Fitting an antibody to a HIRAN domain protein

The surface this antibody covers is a patchwork. A loop bearing an arginine, a glutamate and a tyrosine runs into a short, largely hydrophobic stretch of helix, and nearby lie an acidic loop, some strand residues and a helical lysine. It belongs to a HIRAN domain-containing protein from Curtobacterium, and the binder is an Fv, the paired heavy and light variable domains.

The target sequence: MHDQALWFEEETTGQLVNVANGKLRSLGLWTGQLRGTEYLALIIKHADLSPGAALSLVREPDNEADPYAVCVHADAGPVGYVNKRMARPLAKELDAGVSLRAVSLGGRRWMAADPDVVAWLLGRRT

The starting design: VH: QVQLQESGPGLVKPSQTLSLTCSFSGFSISTSHSGPGWIRQPSGKGLEWLAHIFWDDQSRYNPSLKSRLTISKDTSKNQVSLKITSVTAADTAVYFCARILIAEGSFSDWGQGTLVTVSS VL: DIQMTQSTSSLSASVGDRVTITCRASQDISDELSWYQQKPGKAVKLLIYYTDDLKSGVPSRFSGSGSGTDYTLTISSLQQEDFATYFCLQNYGGTYTFGQGTKLEIK

Co-folded model of the target and the binder:
Amino acid sequence: MHDQALWFEEETTGQLVNVANGKLRSLGLWTGQLRGTEYLALIIKHADLSPGAALSLVREPDNEADPYAVCVHADAGPVGYVNKRMARPLAKELDAGVSLRAVSLGGRRWMAADPDVVAWLLGRRT
Amino acid sequence: QVQLQESGPGLVKPSQTLSLTCSFSGFSISTSHSGPGWIRQPSGKGLEWLAHIFWDDQSRYNPSLKSRLTISKDTSKNQVSLKITSVTAADTAVYFCARILIAEGSFSDWGQGTLVTVSS
Amino acid sequence: DIQMTQSTSSLSASVGDRVTITCRASQDISDELSWYQQKPGKAVKLLIYYTDDLKSGVPSRFSGSGSGTDYTLTISSLQQEDFATYFCLQNYGGTYTFGQGTKLEIK
Repeated sequence: MHDQALWFEEETTGQLVNVANGKLRSLGLWTGQLRGTEYLALIIKHADLSPGAALSLVREPDNEADPYAVCVHADAGPVGYVNKRMARPLAKELDAGVSLRAVSLGGRRWMAADPDVVAWLLGRRT
Repeated sequence: QVQLQESGPGLVKPSQTLSLTCSFSGFSISTSHSGPGWIRQPSGKGLEWLAHIFWDDQSRYNPSLKSRLTISKDTSKNQVSLKITSVTAADTAVYFCARILIAEGSFSDWGQGTLVTVSS
Repeated sequence: DIQMTQSTSSLSASVGDRVTITCRASQDISDELSWYQQKPGKAVKLLIYYTDDLKSGVPSRFSGSGSGTDYTLTISSLQQEDFATYFCLQNYGGTYTFGQGTKLEIK
């Protein structure tokens, strides 16, 4: 039995990346849990955070907590933050103009990668 | 450059209402993704969260004290206020103003605290 | 209600020591734990948030770890200015509960 939540969860454990495909191991895959979600509950209530739902990575260079802050947006608005240790290298990639596509993995879990990689992963569901 | 300054009465009689004000400089309580609020510490004891009010006017209260607490903000003065009704000696504490920054999810900045004594 | 327990109320240590302070939650708090330093006459300082993220300006000798219900603050080489009281805080589920505090004293 497959559903999208189970497939993305196995992807985020890295089993497919480490074992099945050398190209996936060479790709810049980003994943984690959103931070600060309980402070954004009203926005999240109206957001689509189902597995595969589109997200955006939004730089906040003027954020008082961290100049490398990366906010994650759903269509409804901000839904959380990337953790600090990941935010710094991710911000440098985004500031350099690297193209990344972000999607929800369900709940507070998210991922981002090269758009072609994300399209390939989502296409496997069909 | 961010500063939080508590102001309070020092001494309050039992059964009265305790009113506290926090003044903020270096940021705006209406336009930042933050949640200013209040934490207290009785002498020789731990910290107890009281209430916070967020930039979007949502507030949260400690459930054990909620019936006695009211938090409000005055955006024109960049101030947040707390009222505690029906005070007793158990409300004697140092009262801290603090703010949450949602990127850190935590009480990122604190004031120095102000002592309030409840005594007849 | 989520209870936070710091089983050690007081520790004695010398400058240069490695110090570990522990905090236990009554339920899984999904890494939503922070550490604070309190000194007399000074504003309380946030040290670490989300279990192991160091606040900007906090010395790298401070580190945090843990998961689920068990969390640890470590000071790798204790300095004179580190003698203080340390509190943990959970912020899971819209409430905030502090541990009782651990006072770190000079030996």

Numbering runs sequentially along each chain, with no antibody scheme. Binder residues are labelled heavy or light, and the rest are the target's. All structures and binding effects here come from prediction, and none from the bench.

The first variant is heavy S32K/R60K. Heavy Ser32 only grazes Glu64, while heavy Arg60 in CDR-H2 hydrogen bonds to the backbone of Glu38. Should these mutations be made, recognition of the target is predicted to deteriorate. Neither lysine finds a steady partner. Lysine keeps arginine's charge but lacks its broad hydrogen-bonding head, which may matter here, though either mutation could be responsible. Both are dropped.

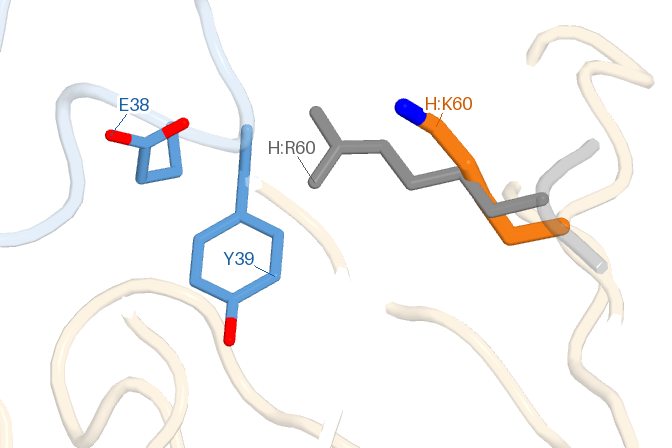
Heavy R60K near Glu38 and Tyr39, with the old side chain gray, the new one orange and the target's residues blue. Here and below, any dashes link polar atoms that lie close in one sampled model; the discussion ignores those that don't recur across predictions.

Next comes heavy I102V/light E32K. Heavy Ile102 in CDR-H3 rests against Tyr39, Leu40 and Tyr81, and light Glu32 in CDR-L1 sits close to the like charge of Glu38. Should the binder carry this pair, its predicted affinity will rise. The valine keeps those contacts and adds Gly36, while the lysine forms a salt bridge with Glu38. Turning repulsion into attraction is the likeliest explanation, although the mutations are not separated. Both are carried forward.

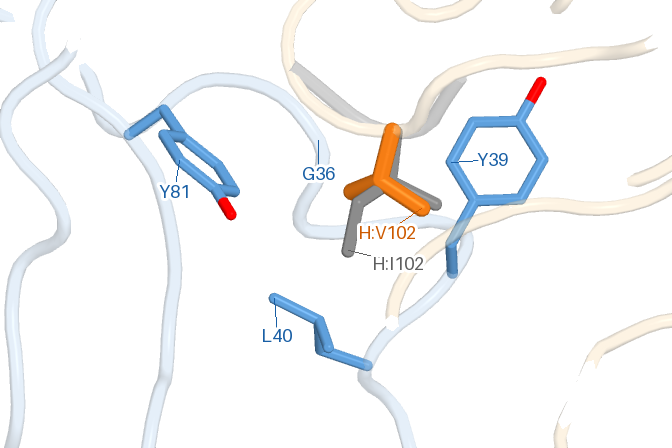
Heavy I102V among Gly36, Tyr39, Leu40 and Tyr81.

Light Y96L replaces a CDR-L3 tyrosine that both hydrogen bonds to Tyr39 and packs against it. Modeling suggests that the binder gains affinity. The leucine hardly reaches Tyr39, and some heavy chain packing disappears too, so the contacts do not explain the gain. The mutation joins the best design so far.

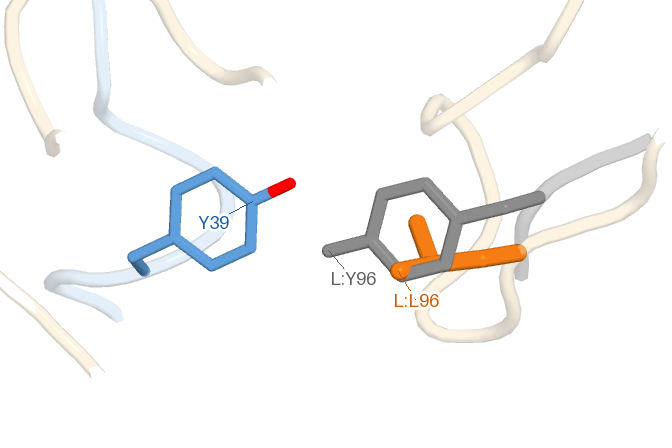
Light Y96L beside Tyr39.

In heavy I100Y/light N91E, the residues replaced are heavy Ile100, which leans on Tyr39, and light Asn91, which now hydrogen bonds to Glu38 and Tyr39. This variant is predicted to bind far less tightly than the best design so far. It has no reliable modeled position on the target, and is discarded. A glutamate beside Glu38 could bring back charge repulsion, and the tyrosine may crowd Tyr39.

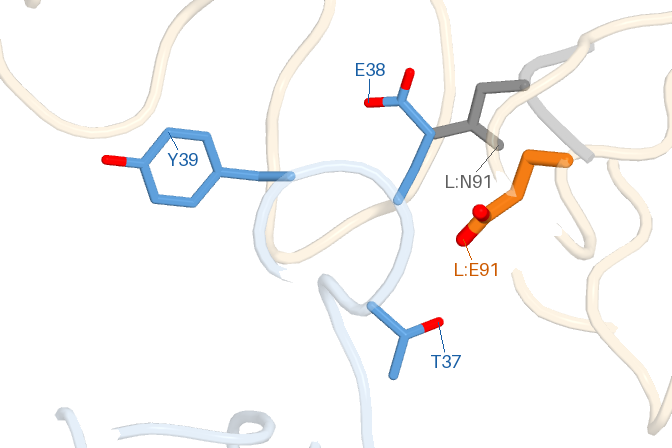
Light N91E with Thr37, Glu38 and Tyr39.

Light Leu54 in CDR-L2 hydrogen bonds to Lys84 through its backbone. Under light L54K, the computed affinity hardly moves. Lysine makes the same bond, as one would expect of a contact that does not use the side chain. Leucine stays.

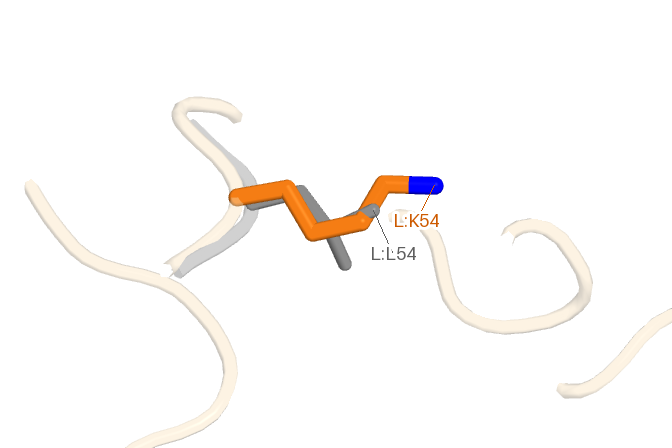
Light L54K, with no target residue close enough to be drawn.

Heavy V102I/light Y50D changes two well-connected residues. Heavy Val102 touches Gly36, Leu40 and Tyr81. Light Tyr50 in CDR-L2 lies against Arg35 and Glu38, and hydrogen bonds to Glu38 and the Gly36 backbone. The variant is expected to show much weaker binding than the best design so far. Isoleucine keeps the valine's contacts and adds Tyr39, whereas aspartate gains a salt bridge with Arg35 but loses Gly36 and Glu38. Suspicion falls on the loss of the tyrosine, and neither mutation is kept.

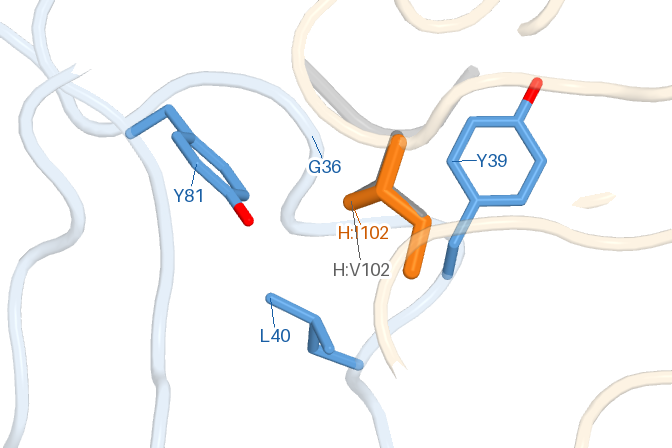
Heavy V102I with Gly36, Tyr39, Leu40 and Tyr81.

Light Y50L changes that same tyrosine, with its hold on Arg35, Gly36 and Glu38, on its own. Should it be made, predicted recognition will deteriorate sharply. No dependable complex emerges. Hydrophobic bulk alone is apparently insufficient, perhaps because leucine offers neither a flat ring nor a hydroxyl. The tyrosine remains.

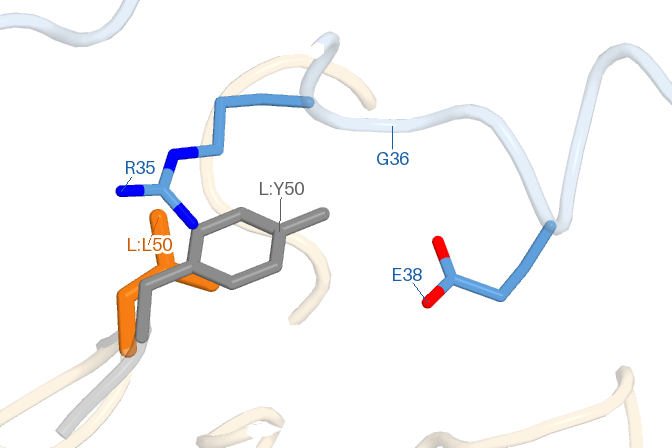
Light Y50L facing Arg35, Gly36 and Glu38.

Heavy Arg99 in CDR-H3 forms a salt bridge with Glu64. Should the binder carry heavy R99Y, its modeled affinity will fall. The tyrosine makes no lasting contact, and new packing elsewhere, including heavy Phe27 against Glu64, does not compensate. The acidic loop seems to prefer a positive partner, so arginine is retained.

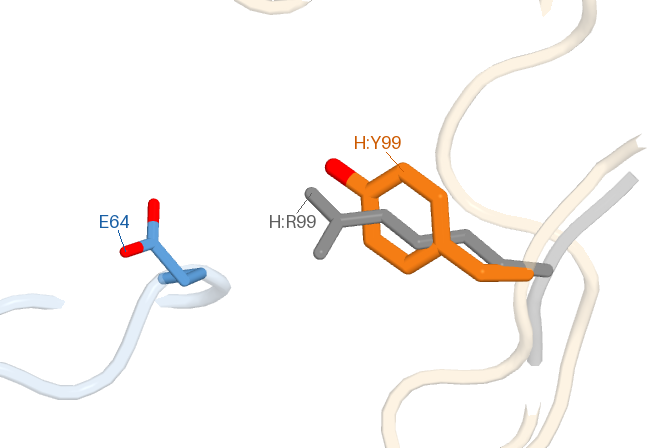
Heavy R99Y next to Glu64.

Heavy R60I/I100R alters heavy Arg60, by now only brushing Glu38 and Ala41, and heavy Ile100, which packs against Tyr39. Modeling suggests that the binder loses a great deal of affinity. The complex is too uncertain to read contacts from. A long, charged side chain may fit poorly in the isoleucine's place, but position 60 could contribute too. The pair is set aside.

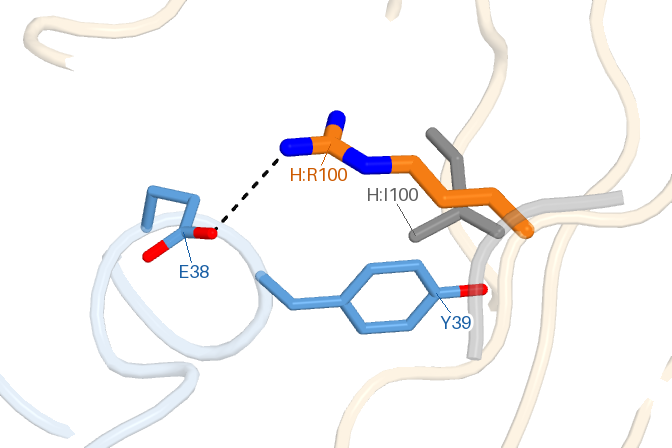
Heavy I100R near Glu38 and Tyr39.

Heavy F54L/light Y50D swaps a CDR-H2 phenylalanine resting on Tyr39, along with the tyrosine that spans Arg35, Gly36 and Glu38. The predicted complex is less tight than that of the best design so far. Leucine still touches Tyr39. Aspartate again pairs with Arg35, but also lands near the negative Glu38, and light Asp52 and Asp53 lose their bonds to Arg85. An acid seems ill suited to a spot flanked by both charges, though the leucine's share is unknown. Neither is adopted.

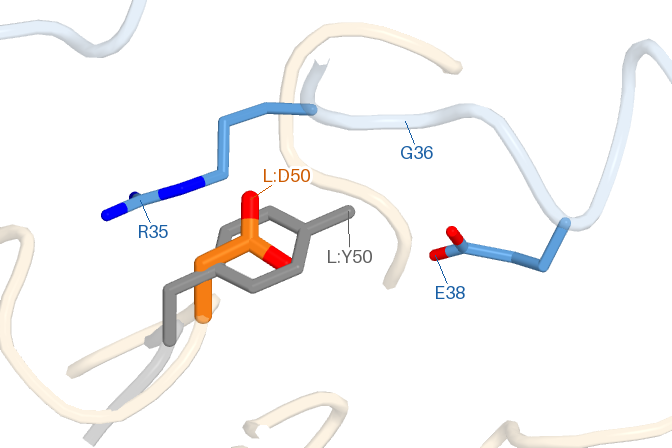
Light Y50D with Arg35, Gly36 and Glu38.

Heavy G105Y/light Y50F involves heavy Gly105 in CDR-H3, whose backbone hydrogen bonds to Tyr39, and once more light Tyr50 on the Arg35 loop. Under these mutations, predicted affinity moves steeply downward. The model cannot place the binder with confidence. There may be no room for a ring where glycine was, and phenylalanine lacks the tyrosine's hydroxyl; either could be enough. Both are left behind.

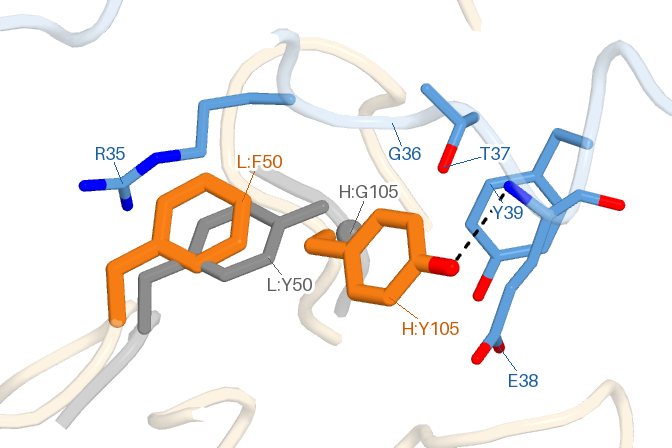
Heavy G105Y/light Y50F along Arg35, Gly36, Thr37, Glu38 and Tyr39.

Heavy Ser106 in CDR-H3 makes only glancing contact with Tyr39. The heavy S106D variant is expected to bind more weakly than the best design so far. Aspartate is just as marginal a contact, so the interface offers no clear reason, though an unpaired charge could be costly here. Serine stays.

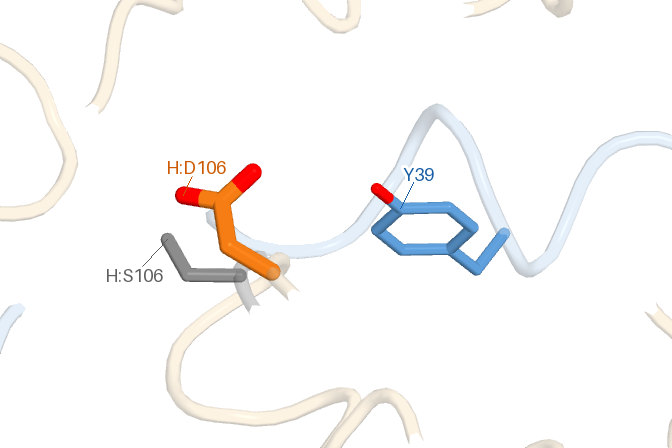
Heavy S106D near Tyr39.

Heavy L101H/S106I changes that serine at the edge of Tyr39 together with heavy Leu101, which packs against Ala65. Should both mutations be made, recognition is predicted to deteriorate greatly. No trustworthy pose results, and the pair is rejected. A polar ring may suit Ala65 less well than leucine does, or the branched isoleucine may disturb CDR-H3.

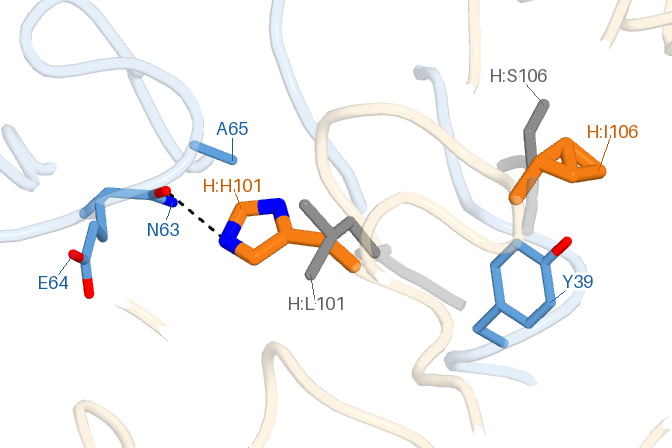
Heavy L101H/S106I with Tyr39, Asn63, Glu64 and Ala65.

Heavy F54N replaces the phenylalanine lying against Tyr39 with a small amide. Should the binder carry it, its computed affinity will rise. Asparagine still touches Tyr39, and its neighbors engage: heavy Trp55 packs on Leu40 and Pro78, and heavy Asp56 hydrogen bonds to the Leu42 backbone. A smaller, polar residue may let CDR-H2 settle closer to the helix. Leucine was tried here only alongside light Y50D, so size and polarity cannot be told apart. The mutation is carried forward.

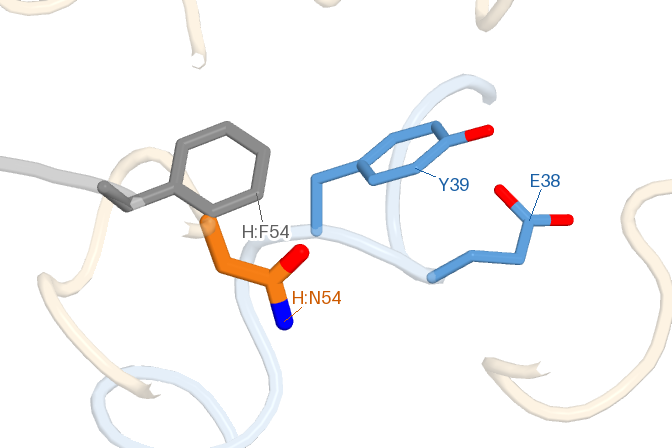
Heavy F54N beside Glu38 and Tyr39, with the old binder laid onto the new pose.

Heavy His33 in CDR-H1 now hydrogen bonds to Glu60 and Tyr81. Modeling suggests that, upon heavy H33R, the binder roughly retains its affinity. Arginine forms a salt bridge with Glu60, keeps the bond to Tyr81 and rests on Pro78. It may simply be trading one adequate set of polar contacts for another, and the best design so far is unchanged.

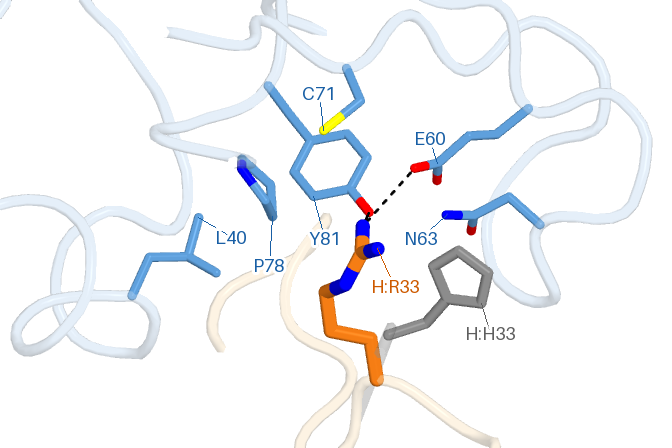
Heavy H33R among Leu40, Glu60, Asn63, Cys71, Pro78 and Tyr81.

Heavy G26T/I100Y changes heavy Gly26, which skims Glu64 from CDR-H1, and heavy Ile100 against Tyr39. The variant is predicted to bind less tightly than the best design so far. Threonine makes no stable contact. The tyrosine does pack on Tyr39, but the backbone bond from heavy Gly105 to that residue is gone. Extra bulk may unsettle CDR-H3, in keeping with the other variants at position 100, though none changes it alone. Both mutations are dropped.

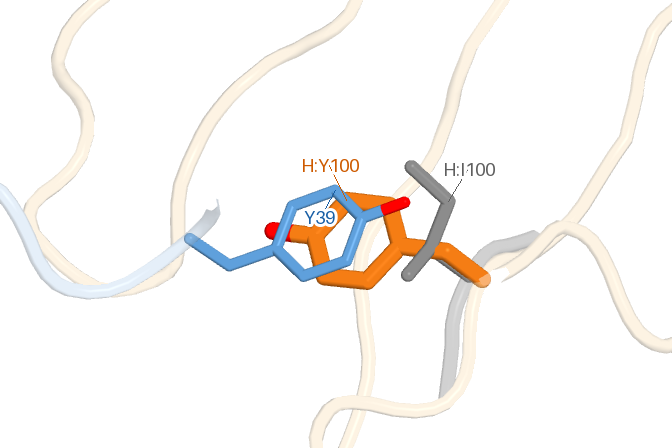
Heavy I100Y against Tyr39.

Heavy H33R/Q58L replaces the histidine bonded to Glu60 and Tyr81, plus a CDR-H2 glutamine that scarcely reaches Ala41 and Leu42. Under this pair, predicted affinity moves upward. Arginine again bridges to Glu60 and meets Pro78 and Tyr81, leucine packs against Leu42, and heavy Asn54 gains a hydrogen bond to the Glu38 backbone. Since H33R alone made little difference, the gain probably comes from matching leucine to the hydrophobic helix, by itself or with the arginine's help. Both are kept.

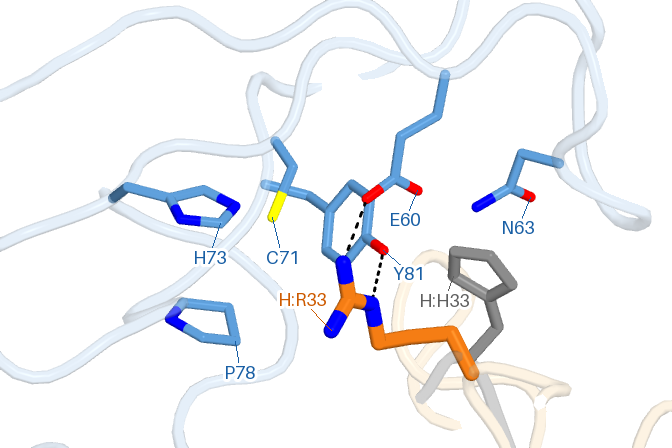
Heavy H33R with Glu60, Asn63, Cys71, His73, Pro78 and Tyr81.

That variant is the best overall. It carries heavy H33R/F54N/Q58L/I102V and light E32K/Y96L, has a confidently modeled interface, and is predicted to bind far better than the starting design.

Its sequence: VH: QVQLQESGPGLVKPSQTLSLTCSFSGFSISTSRSGPGWIRQPSGKGLEWLAHINWDDLSRYNPSLKSRLTISKDTSKNQVSLKITSVTAADTAVYFCARILVAEGSFSDWGQGTLVTVSS VL: DIQMTQSTSSLSASVGDRVTITCRASQDISDKLSWYQQKPGKAVKLLIYYTDDLKSGVPSRFSGSGSGTDYTLTISSLQQEDFATYFCLQNYGGTLTFGQGTKLEIK

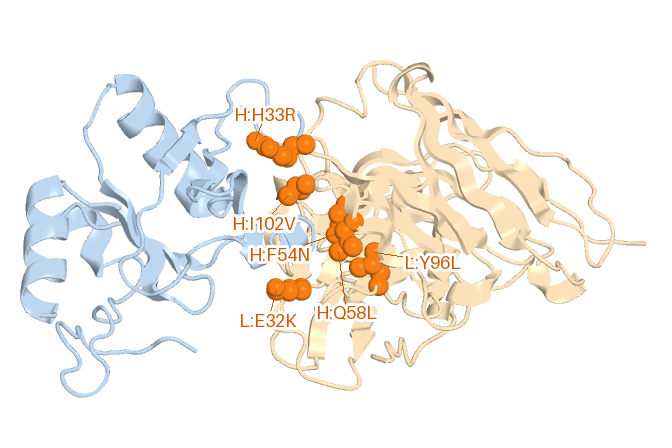
The whole final complex, with the target pale blue, the binder pale orange and the side chains that differ from the start as orange spheres.

The predictions favor a binder built around Tyr39 and its loop. CDR-H3 supplies aliphatic side chains at heavy 100, 101 and 102, covering Tyr39, Leu40, Ala65 and Tyr81, and a glycine at heavy 105 whose backbone bonds to Tyr39. Light 50 does best as tyrosine, lying across Arg35 and reaching the Gly36 backbone. More aromatic contact is not always better, since asparagine at heavy 54 and leucine at light 96 both outperform the rings they replace.

Around that center, the models favor positive partners for the target's glutamates: lysine at light 32 for Glu38, arginine at heavy 99 for Glu64, and arginine at heavy 33 for Glu60, although histidine alone does about as well there. The helix at Leu42 suits a leucine at heavy 58, with heavy Asp56 bonding to its backbone. The changes to avoid are acids near Glu38 or at heavy 106, loss of light Tyr50 or heavy Arg99 and, on the less certain evidence of paired mutations, bulkier side chains at heavy 100, 105 and 106.